# Antibody Edits Against an Acyl Carrier Protein

Target, acyl carrier protein from Thermotogota (possibly one domain of it): MTKNEVFGQIKKIIVEKFNLEEEEIKLGSSFVEDLGADSLDLVDLVMALEDEFGIKIEENDTDTLKCIEDVVNFIYEKLGGAADEEDVTEDVDEDSDEKVNADELDE

Starting design, an antibody Fv, heavy chain then light chain: VH: EVKLEESGGGLVQPGGSMKLSCVASGFTFDYAAMNWVRQSPEKGLEWVAEILIGTYSGVTYYAESVKGRFTISSDKSKRSVYLQMNNLRAEDTGIYFCSLRTHGVEYWGQGTLVTVSS VL: QAVVTQESALTTSPGETVTLTCRSSTGAAIKINSVNWVQEKPDHLFTGLIGGTSNRAPGVPARFSGSLIGDKAALTITGAQTDDEAIYFCALIVASYVVFGGGTKLTVL

The predicted pose of the binder on its target:
Amino acid sequence: MTKNEVFGQIKKIIVEKFNLEEEEIKLGSSFVEDLGADSLDLVDLVMALEDEFGIKIEENDTDTLKCIEDVVNFIYEKLGGAADEEDVTEDVDEDSDEKVNADELDE
Amino acid sequence: EVKLEESGGGLVQPGGSMKLSCVASGFTFDYAAMNWVRQSPEKGLEWVAEILIGTYSGVTYYAESVKGRFTISSDKSKRSVYLQMNNLRAEDTGIYFCSLRTHGVEYWGQGTLVTVSS
Amino acid sequence: QAVVTQESALTTSPGETVTLTCRSSTGAAIKINSVNWVQEKPDHLFTGLIGGTSNRAPGVPARFSGSLIGDKAALTITGAQTDDEAIYFCALIVASYVVFGGGTKLTVL
């Protein structure tokens, strides 16, 4: 996904979760100072982002995510990092530790 | 039905300490901002402290007037929030309420009176 | 640090529509941040009425509504009743703090 596509999806989440107007939402928009998020709104946002993008956001990371651009960059890197890992695991997966023996199921 | 019940208030001398408790029933303790708010004739309603409950639990915030003296904490197994108050001052006198904000709804307890007087 | 201002007192009559307002010293804060409305009755009985500026809490009568009017948050009581006589506080909710207004004493004659 491009950063613009990530931003578009984040904007939809913010419009839905925070009941805001789309024109209030810019890359530089601060969640607290510009969008008026309270502490629970921030938790809701993190949970919605994890669900939408299939990622995990650690508590340490939340301190660095103060504006929409921070979130866009964070998600873009997470999705790119997953792609890099997939390339590496693709080379390794053919000899994975599969244990395939249905006859060994002692029932 | 969510119910909040404060306890632990009383008379204390300046410089003393006191611990307030708030027990929440009818609430699963999984997603909330829990707060202490105090009321006095001089200042009206004054927010004191907040603690987040749930997945990102343990985040706390304090009013400037109480930072370094008060500590908010929670115990999920007891469905309780606490306010440890140290180095109490006359201006800390008031009725202390526990409140719980979840999903856009705010619930309040009945309050517990704290009197700081020599 | 924002200062939240409310009318000190308002008087209405049963059946009338009355609007209480809540303003911040930084007017943009009211438009941006969530505003909660809380009712106080004797003796120190607090009931949350409105959260998120406009969301009525379960069990709160439909005559109570919250909205934005210009730079102010508003609590409107459509068809006031005598038991609506109370003190009404608004609260500005920010991630790191909460600020209460001074409260409006509503009298219903």

Residues are numbered sequentially along each chain as shown. Structures and outcomes alike were computed: a structure prediction model judged each change at the interface, and nothing was measured in the lab.

The site ran along target helices from Val32 to Leu35 and Ser39 to Glu50, with the loop Gly36 to Asp38 between them and a second patch from Lys56 to Glu59. It mixed greasy residues (Val32, Leu40, Val43, Val46) with many acidic ones. In the starting model, heavy-chain Tyr31 lay against Leu40, Val43 and Asp44, heavy-chain Ala33 sat on Leu40, and heavy-chain Glu50 hydrogen-bonded to Ser39. Heavy-chain Arg101 formed a salt bridge with Asp38. The light chain covered Val32, Leu35, Gly36 and Asp38 with Ile32, Asn33, Ile93 and Ala95.

## 1. Heavy-chain Tyr56 to Arg and Ser57 to Leu

Both edits fell in the second heavy-chain loop. Tyr56 rested on the target's Val43, Val46 and Glu59 and hydrogen-bonded to Glu50 and the backbone of Ile57. Ser57 had no lasting contact.

This mutant was favored by the calculation and became the best design so far. Arg56 formed salt bridges with Glu50 and Glu58, and Leu57 covered Val46 and Glu59. The pair probably helped by adding positive charge and greasy surface to a patch offering partners for both, though their shares cannot be separated.

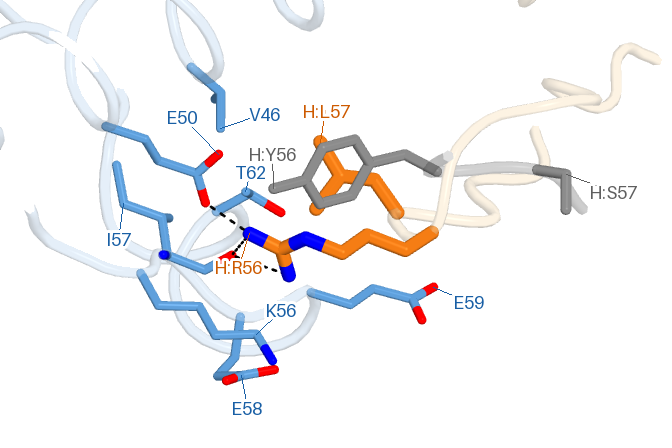
Close-up of heavy-chain Tyr56 to Arg and Ser57 to Leu, old side chains gray, new ones orange, and target residues including Val46, Glu50, Glu58 and Glu59 blue. Each close-up shows one of several predicted models, with close polar atoms joined by dashes; some don't hold up in repeat predictions, and the text doesn't count them.

## 2. Heavy-chain Arg101 to Trp and His103 to Met

These edits changed the third heavy-chain loop. In the best design so far, Arg101 hydrogen-bonded to Ser39, while His103 lay on Leu40 and hydrogen-bonded to Asp44.

Predicted binding was far weaker, so neither edit was kept. The model found no reliable placement for this mutant, leaving no new contacts to read. One plausible reason is that both replacements gave up polar side chains facing polar or acidic target residues.

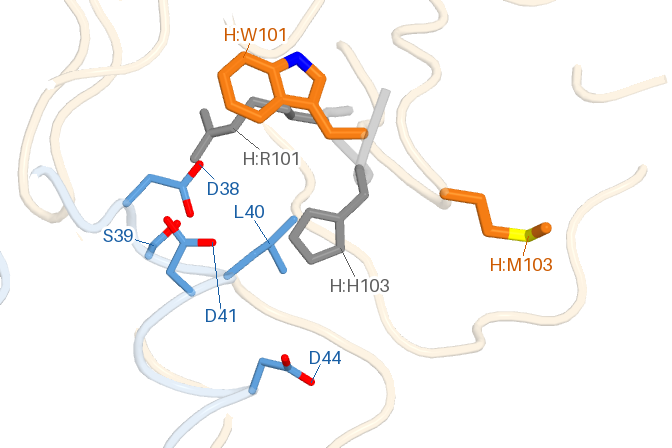
Close-up of heavy-chain Arg101 to Trp and His103 to Met, with target residues Asp38, Ser39, Leu40, Asp41 and Asp44.

## 3. Heavy-chain Leu57 to Pro

Leu57, acquired in the first trial, covered the target's Val46 and Glu59. Here it was changed alone.

The calculation strongly disfavored the proline, and Leu57 stayed. Pro57 only grazed Glu59. Elsewhere, heavy-chain Tyr31 lost Val43, Arg56 lost its packing against the target's Lys56, and Arg101 lost its hydrogen bond to Ser39. Proline's smaller greasy surface may explain part of the drop.

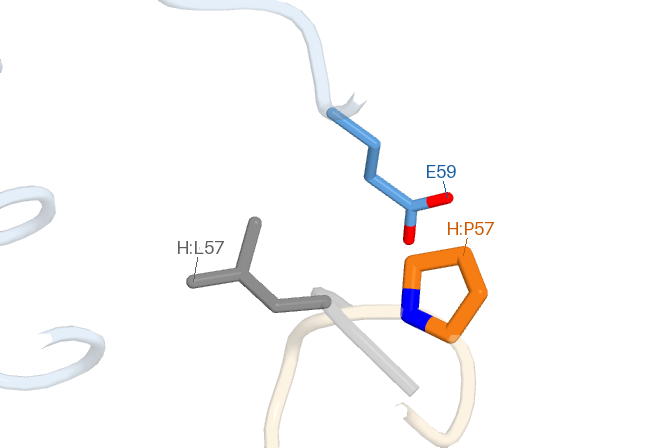
Close-up of heavy-chain Leu57 to Pro, the old binder laid onto the new pose, with target residue Glu59.

## 4. Heavy-chain Asp30 to Ser

Asp30, in the first heavy-chain loop, made no lasting contact with the target.

The predicted effect was close to neutral, and the best design so far stood unchanged. Ser30 made no lasting contact either, which fits a position that lies outside the working interface.

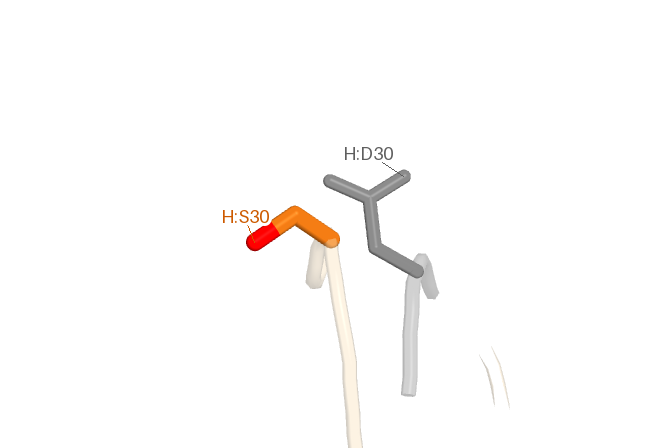
Close-up of heavy-chain Asp30 to Ser, with no target residue close enough to be drawn.

## 5. Heavy-chain Leu57 to Pro and light-chain Ile93 to Tyr

The proline edit returned, now with a change in the third light-chain loop. Leu57 covered Val46 and Glu59; light-chain Ile93 rested on Asp38.

Together, the edits were predicted to diminish binding severely, and the mutant was set aside. The modelled pose shifted. Pro57 lost its target contacts, Tyr93 only brushed Asp38, and light-chain Ala95 let go of Asp38. Heavy-chain Arg101 regained its salt bridge with Asp38, evidently without making up the difference. The lost greasy contact at 57 is a likely contributor, but the tyrosine's share is unknown.

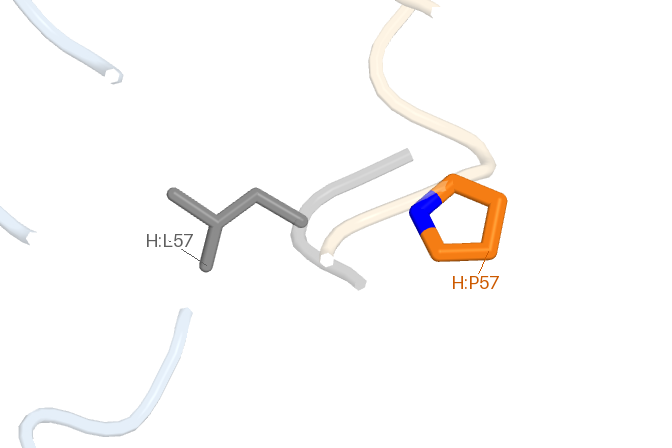
Close-up of heavy-chain Leu57 to Pro, the old binder laid onto the new pose, with no target residue close enough to be drawn.

## 6. Heavy-chain Ala33 to Lys and His103 to Trp

Both old residues met the target's Leu40. Ala33 sat directly on it, and His103 lay on it while hydrogen-bonding to Asp44.

This mutant was expected to be a much weaker binder, and the best design so far kept Ala33 and His103. No dependable pose emerged, so the contacts cannot explain the result. Both side chains are much larger than those they replaced, and crowding around Leu40 is one possibility.

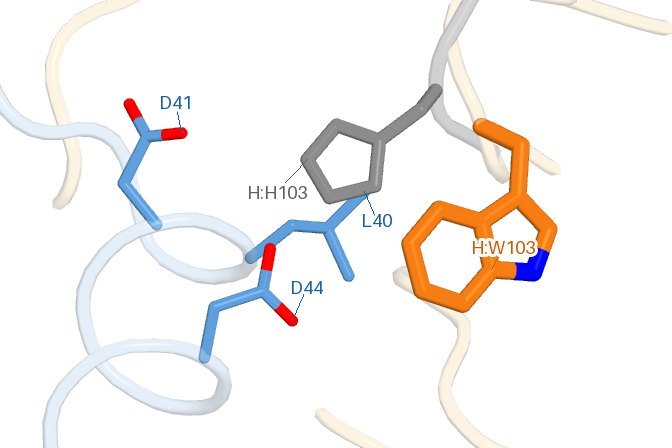
Close-up of heavy-chain His103 to Trp, the mutant laid onto the earlier pose, with target residues Leu40, Asp41 and Asp44.

## 7. Heavy-chain Tyr31 to Gly

Tyr31, in the first heavy-chain loop, lay across Leu40, Val43, Asp44 and Met47 and hydrogen-bonded to Asp44.

Without it, predicted binding was weaker, and the tyrosine was retained. Gly31 did little more than graze Leu40, and neighboring Ala33 lost its contact there too. Heavy-chain Leu52 picked up Val43 and Tyr61 reached Ser39. The likely reason is simple: glycine has no side chain to replace the tyrosine's aromatic surface and polar group.

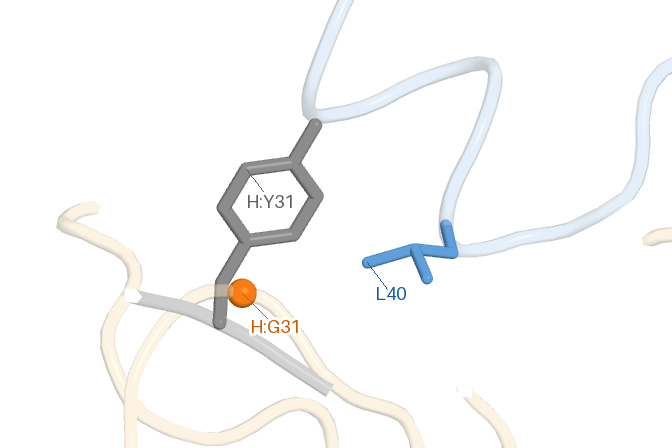
Close-up of heavy-chain Tyr31 to Gly, the old binder laid onto the new pose, with target residue Leu40.

## 8. Heavy-chain Gly58 to Ala and Arg101 to Trp

Gly58, beside Leu57, just touched the target's Glu59. Arg101 hydrogen-bonded to Ser39.

The calculation ranked this mutant far below the best design so far, which went forward unaltered. The model again gave no trustworthy placement. Losing arginine's positive charge near Asp38 may have hurt, but the alanine edit was not tested separately.

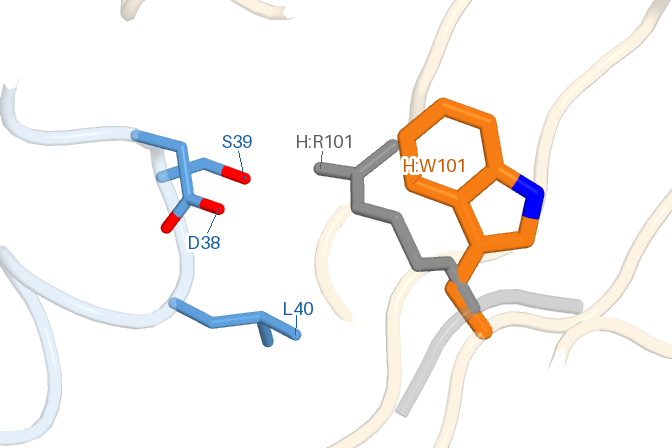
Close-up of heavy-chain Arg101 to Trp, the mutant laid onto the earlier pose, with target residues Asp38, Ser39 and Leu40.

## 9. Heavy-chain Arg56 to Glu

Arg56 held salt bridges with Glu50 and Glu58, lay along the target's Lys56, and hydrogen-bonded to the backbone of Ile57. This edit reversed its charge.

Predicted binding was essentially unchanged, and Arg56 remained in the best design so far. Glu56 formed a salt bridge with the target's Lys56 instead, while heavy-chain Arg101 regained one with Asp38. With both charges present in this patch, either sign could probably find a partner.

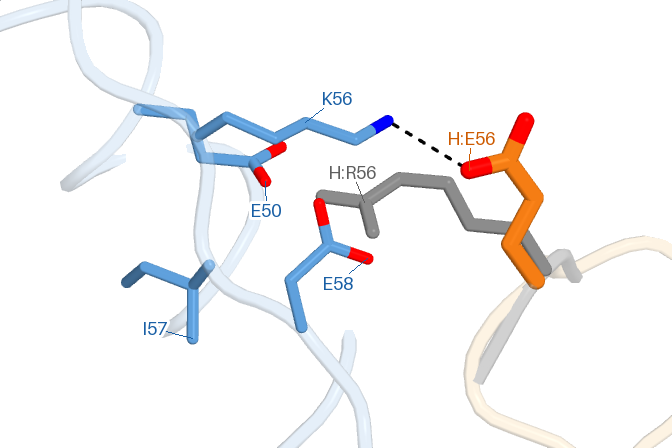
Close-up of heavy-chain Arg56 to Glu, with target residues Glu50, Lys56, Ile57 and Glu58.

## 10. Heavy-chain Glu50 to Ser and light-chain Ile32 to Leu

Heavy-chain Glu50 hydrogen-bonded to Ser39. Light-chain Ile32, in the first light-chain loop, lightly touched Glu33, Asp34, Leu35 and Gly36.

A large drop in predicted binding followed, and both original residues were kept. The binder settled in a different pose, with Ser50 free of lasting contact and Leu32 merely near Asn19. Serine's shorter side chain may have cost the link to Ser39, but the paired edits leave the cause open.

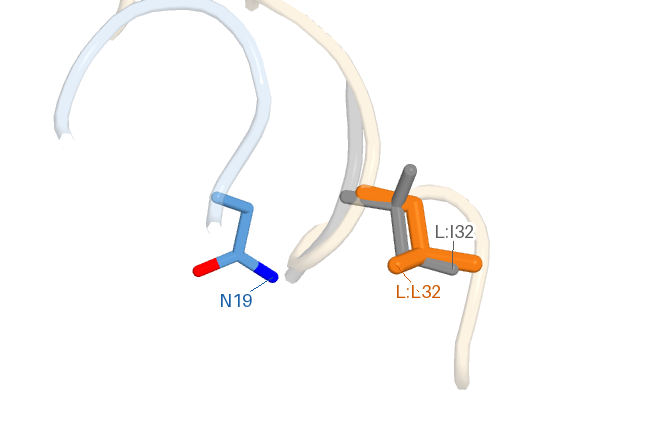
Close-up of light-chain Ile32 to Leu, the old binder laid onto the new pose, with target residue Asn19.

## 11. Heavy-chain Ala33 to Ile

Ala33 rested on the target's Leu40. This time it was edited alone.

Isoleucine was strongly disfavored by the calculation, so Ala33 stayed. The model could not place the mutant reliably. Isoleucine is greasy, as Leu40 is, so its extra bulk is the more likely problem.

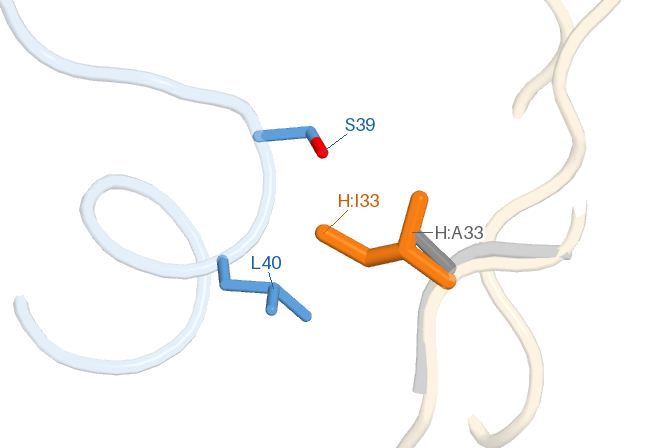
Close-up of heavy-chain Ala33 to Ile, the mutant laid onto the earlier pose, with target residues Ser39 and Leu40.

## 12. Heavy-chain Gly58 to Phe and light-chain Val98 to Ile

Gly58 just touched Glu59. Light-chain Val98, in the third light-chain loop, had no lasting contact with the target.

The pair was predicted to boost binding, and the mutant became the best design so far. Phe58 hydrogen-bonded to Glu59 through its backbone, whereas Ile98 still made no lasting contact. Heavy-chain Leu52 gained Val43, and Arg101 regained its salt bridge with Asp38, although Arg56 now sat near the like-charged Lys56 of the target. The new contacts favor a role for Phe58, but the edits were never separated.

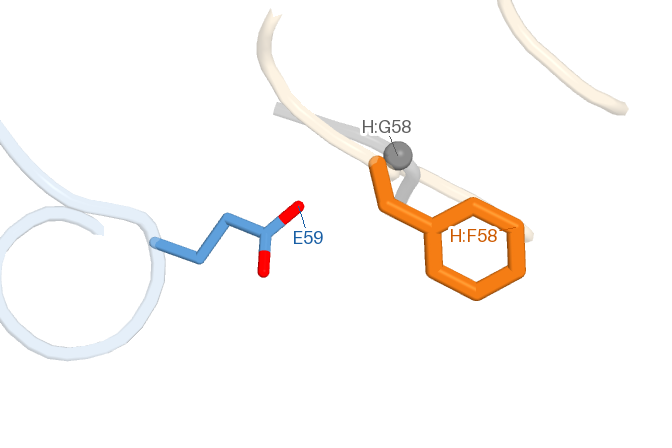
Close-up of heavy-chain Gly58 to Phe, with target residue Glu59.

## 13. Heavy-chain Thr55 to Ser and light-chain Ile32 to Thr

Heavy-chain Thr55 lay against Val43, and light-chain Ile32 against Leu35 and Gly36.

The predicted effect was negative, and both edits were dropped. Ser55 hardly reached Val43. Thr32 moved onto Asp34 and made a backbone hydrogen bond with Gly36, while heavy-chain Arg101 lost Leu40. Both replacements carry less greasy surface, which may account for the decline.

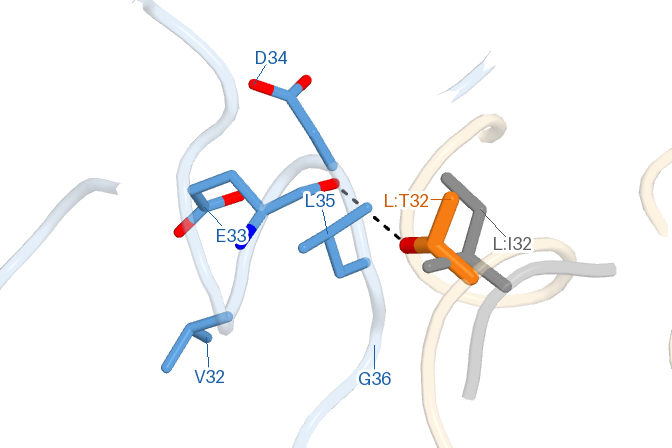
Close-up of light-chain Ile32 to Thr, with target residues Val32, Glu33, Asp34, Leu35 and Gly36.

## 14. Heavy-chain Arg101 to Lys and light-chain Ile93 to Trp

Arg101 now combined a salt bridge with Asp38, a hydrogen bond to Ser39 and contact with Leu40. Light-chain Ile93 rested on Asp38.

This mutant was expected to be a far weaker binder, leaving the best design so far in place. Lys101 preserved the salt bridge but not the other two contacts; Trp93 still met Asp38, and heavy-chain His103 lost its hydrogen bond to Asp44. Positive charge alone was apparently not enough at 101, though the bulky tryptophan may also have contributed.

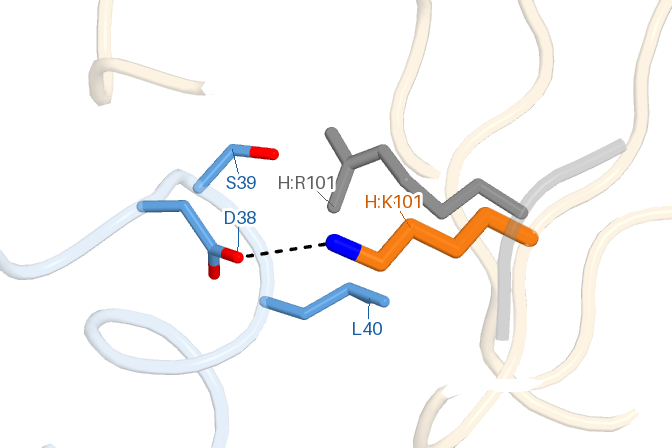
Close-up of heavy-chain Arg101 to Lys, with target residues Asp38, Ser39 and Leu40.

## 15. Heavy-chain Leu57 to Pro and Phe58 to Asp

Leu57 covered Val46 and Glu59, and Phe58 hydrogen-bonded to Glu59 through its backbone.

The calculation placed this mutant far behind, and neither edit was carried forward. Pro57 kept only Glu59, and Asp58 had no lasting contact. Heavy-chain Tyr31 lost Leu40, and Arg56 lost its salt bridge with Glu50. A negative charge introduced near acidic Glu59 may have added to the loss of greasy surface.

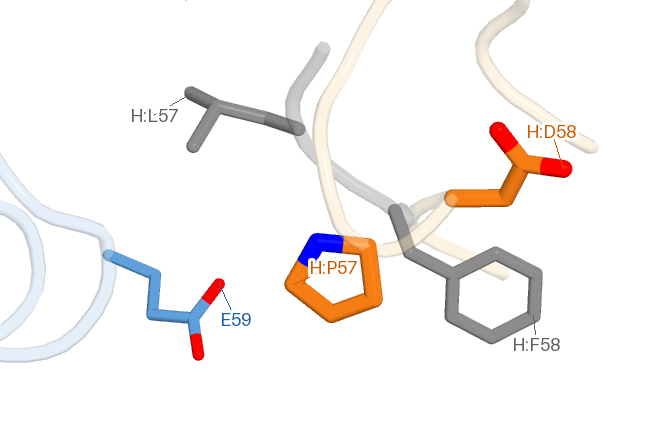
Close-up of heavy-chain Leu57 to Pro and Phe58 to Asp, the old binder laid onto the new pose, with target residue Glu59.

## 16. Light-chain Asn33 to His

Asn33, in the first light-chain loop, lightly touched Val32 and Gly36.

Histidine was favored by the calculation, and this mutant became the best design so far. His33 rested more firmly on Val32, while heavy-chain Arg101 gave up its contact with Leu40. Histidine's larger aromatic surface probably suits greasy Val32 better than asparagine's small polar group.

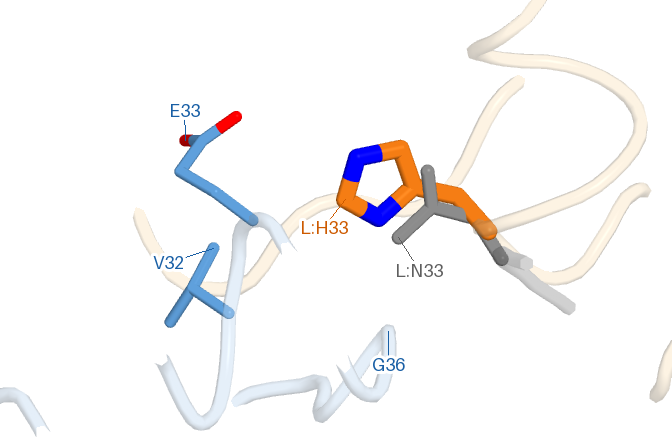
Close-up of light-chain Asn33 to His, with target residues Val32, Glu33 and Gly36.

## The final design

The last mutant was the overall best, with a predicted interface far stronger than the start's. It carried heavy-chain Arg56, Leu57 and Phe58 and light-chain His33 and Ile98. Whether it really binds is unknown.

Final design, heavy chain then light chain: VH: EVKLEESGGGLVQPGGSMKLSCVASGFTFDYAAMNWVRQSPEKGLEWVAEILIGTRLFVTYYAESVKGRFTISSDKSKRSVYLQMNNLRAEDTGIYFCSLRTHGVEYWGQGTLVTVSS VL: QAVVTQESALTTSPGETVTLTCRSSTGAAIKIHSVNWVQEKPDHLFTGLIGGTSNRAPGVPARFSGSLIGDKAALTITGAQTDDEAIYFCALIVASYIVFGGGTKLTVL

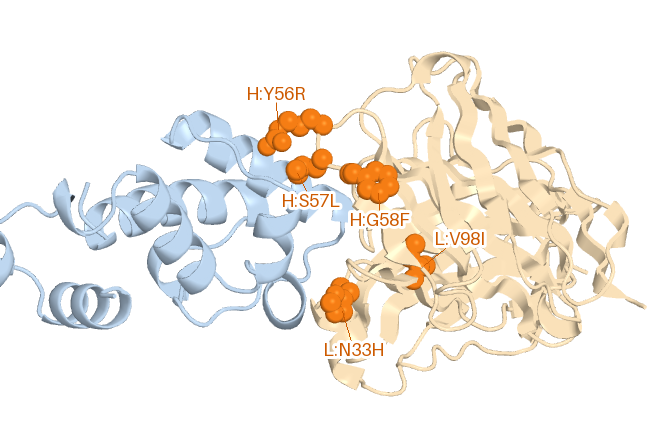
The whole final complex, target pale blue and binder pale orange, with side chains that differ from the start as orange spheres.

## What this target wants from a binder

The predictions favor a heavy chain centered on Leu40. Tyr31 supplied broad aromatic contact there, and its loss alone was costly. Position 33 favored small alanine: isoleucine alone was strongly disfavored, as was lysine in a pair.

Beside Val46 and Glu59, the predictions favor leucine at heavy-chain 57. Proline lost heavily all three times, once on its own. Position 56 accepted arginine or glutamate about equally, since the target offers both charges. Phenylalanine at 58 looks promising, but it arrived with a light-chain edit.

Near Asp38 and Ser39, heavy-chain Arg101 is worth keeping. Tryptophan and lysine there both accompanied large losses, though always alongside another edit. The same caution covers replacing His103 and Glu50.

On the light chain, histidine at 33 was favored on its own against Val32. Greasy Ile32 and modest Ile93 also seem worth keeping, although their replacements were tested only in pairs. Above all, the predictions advise against bulk over Leu40 and against proline at heavy-chain 57.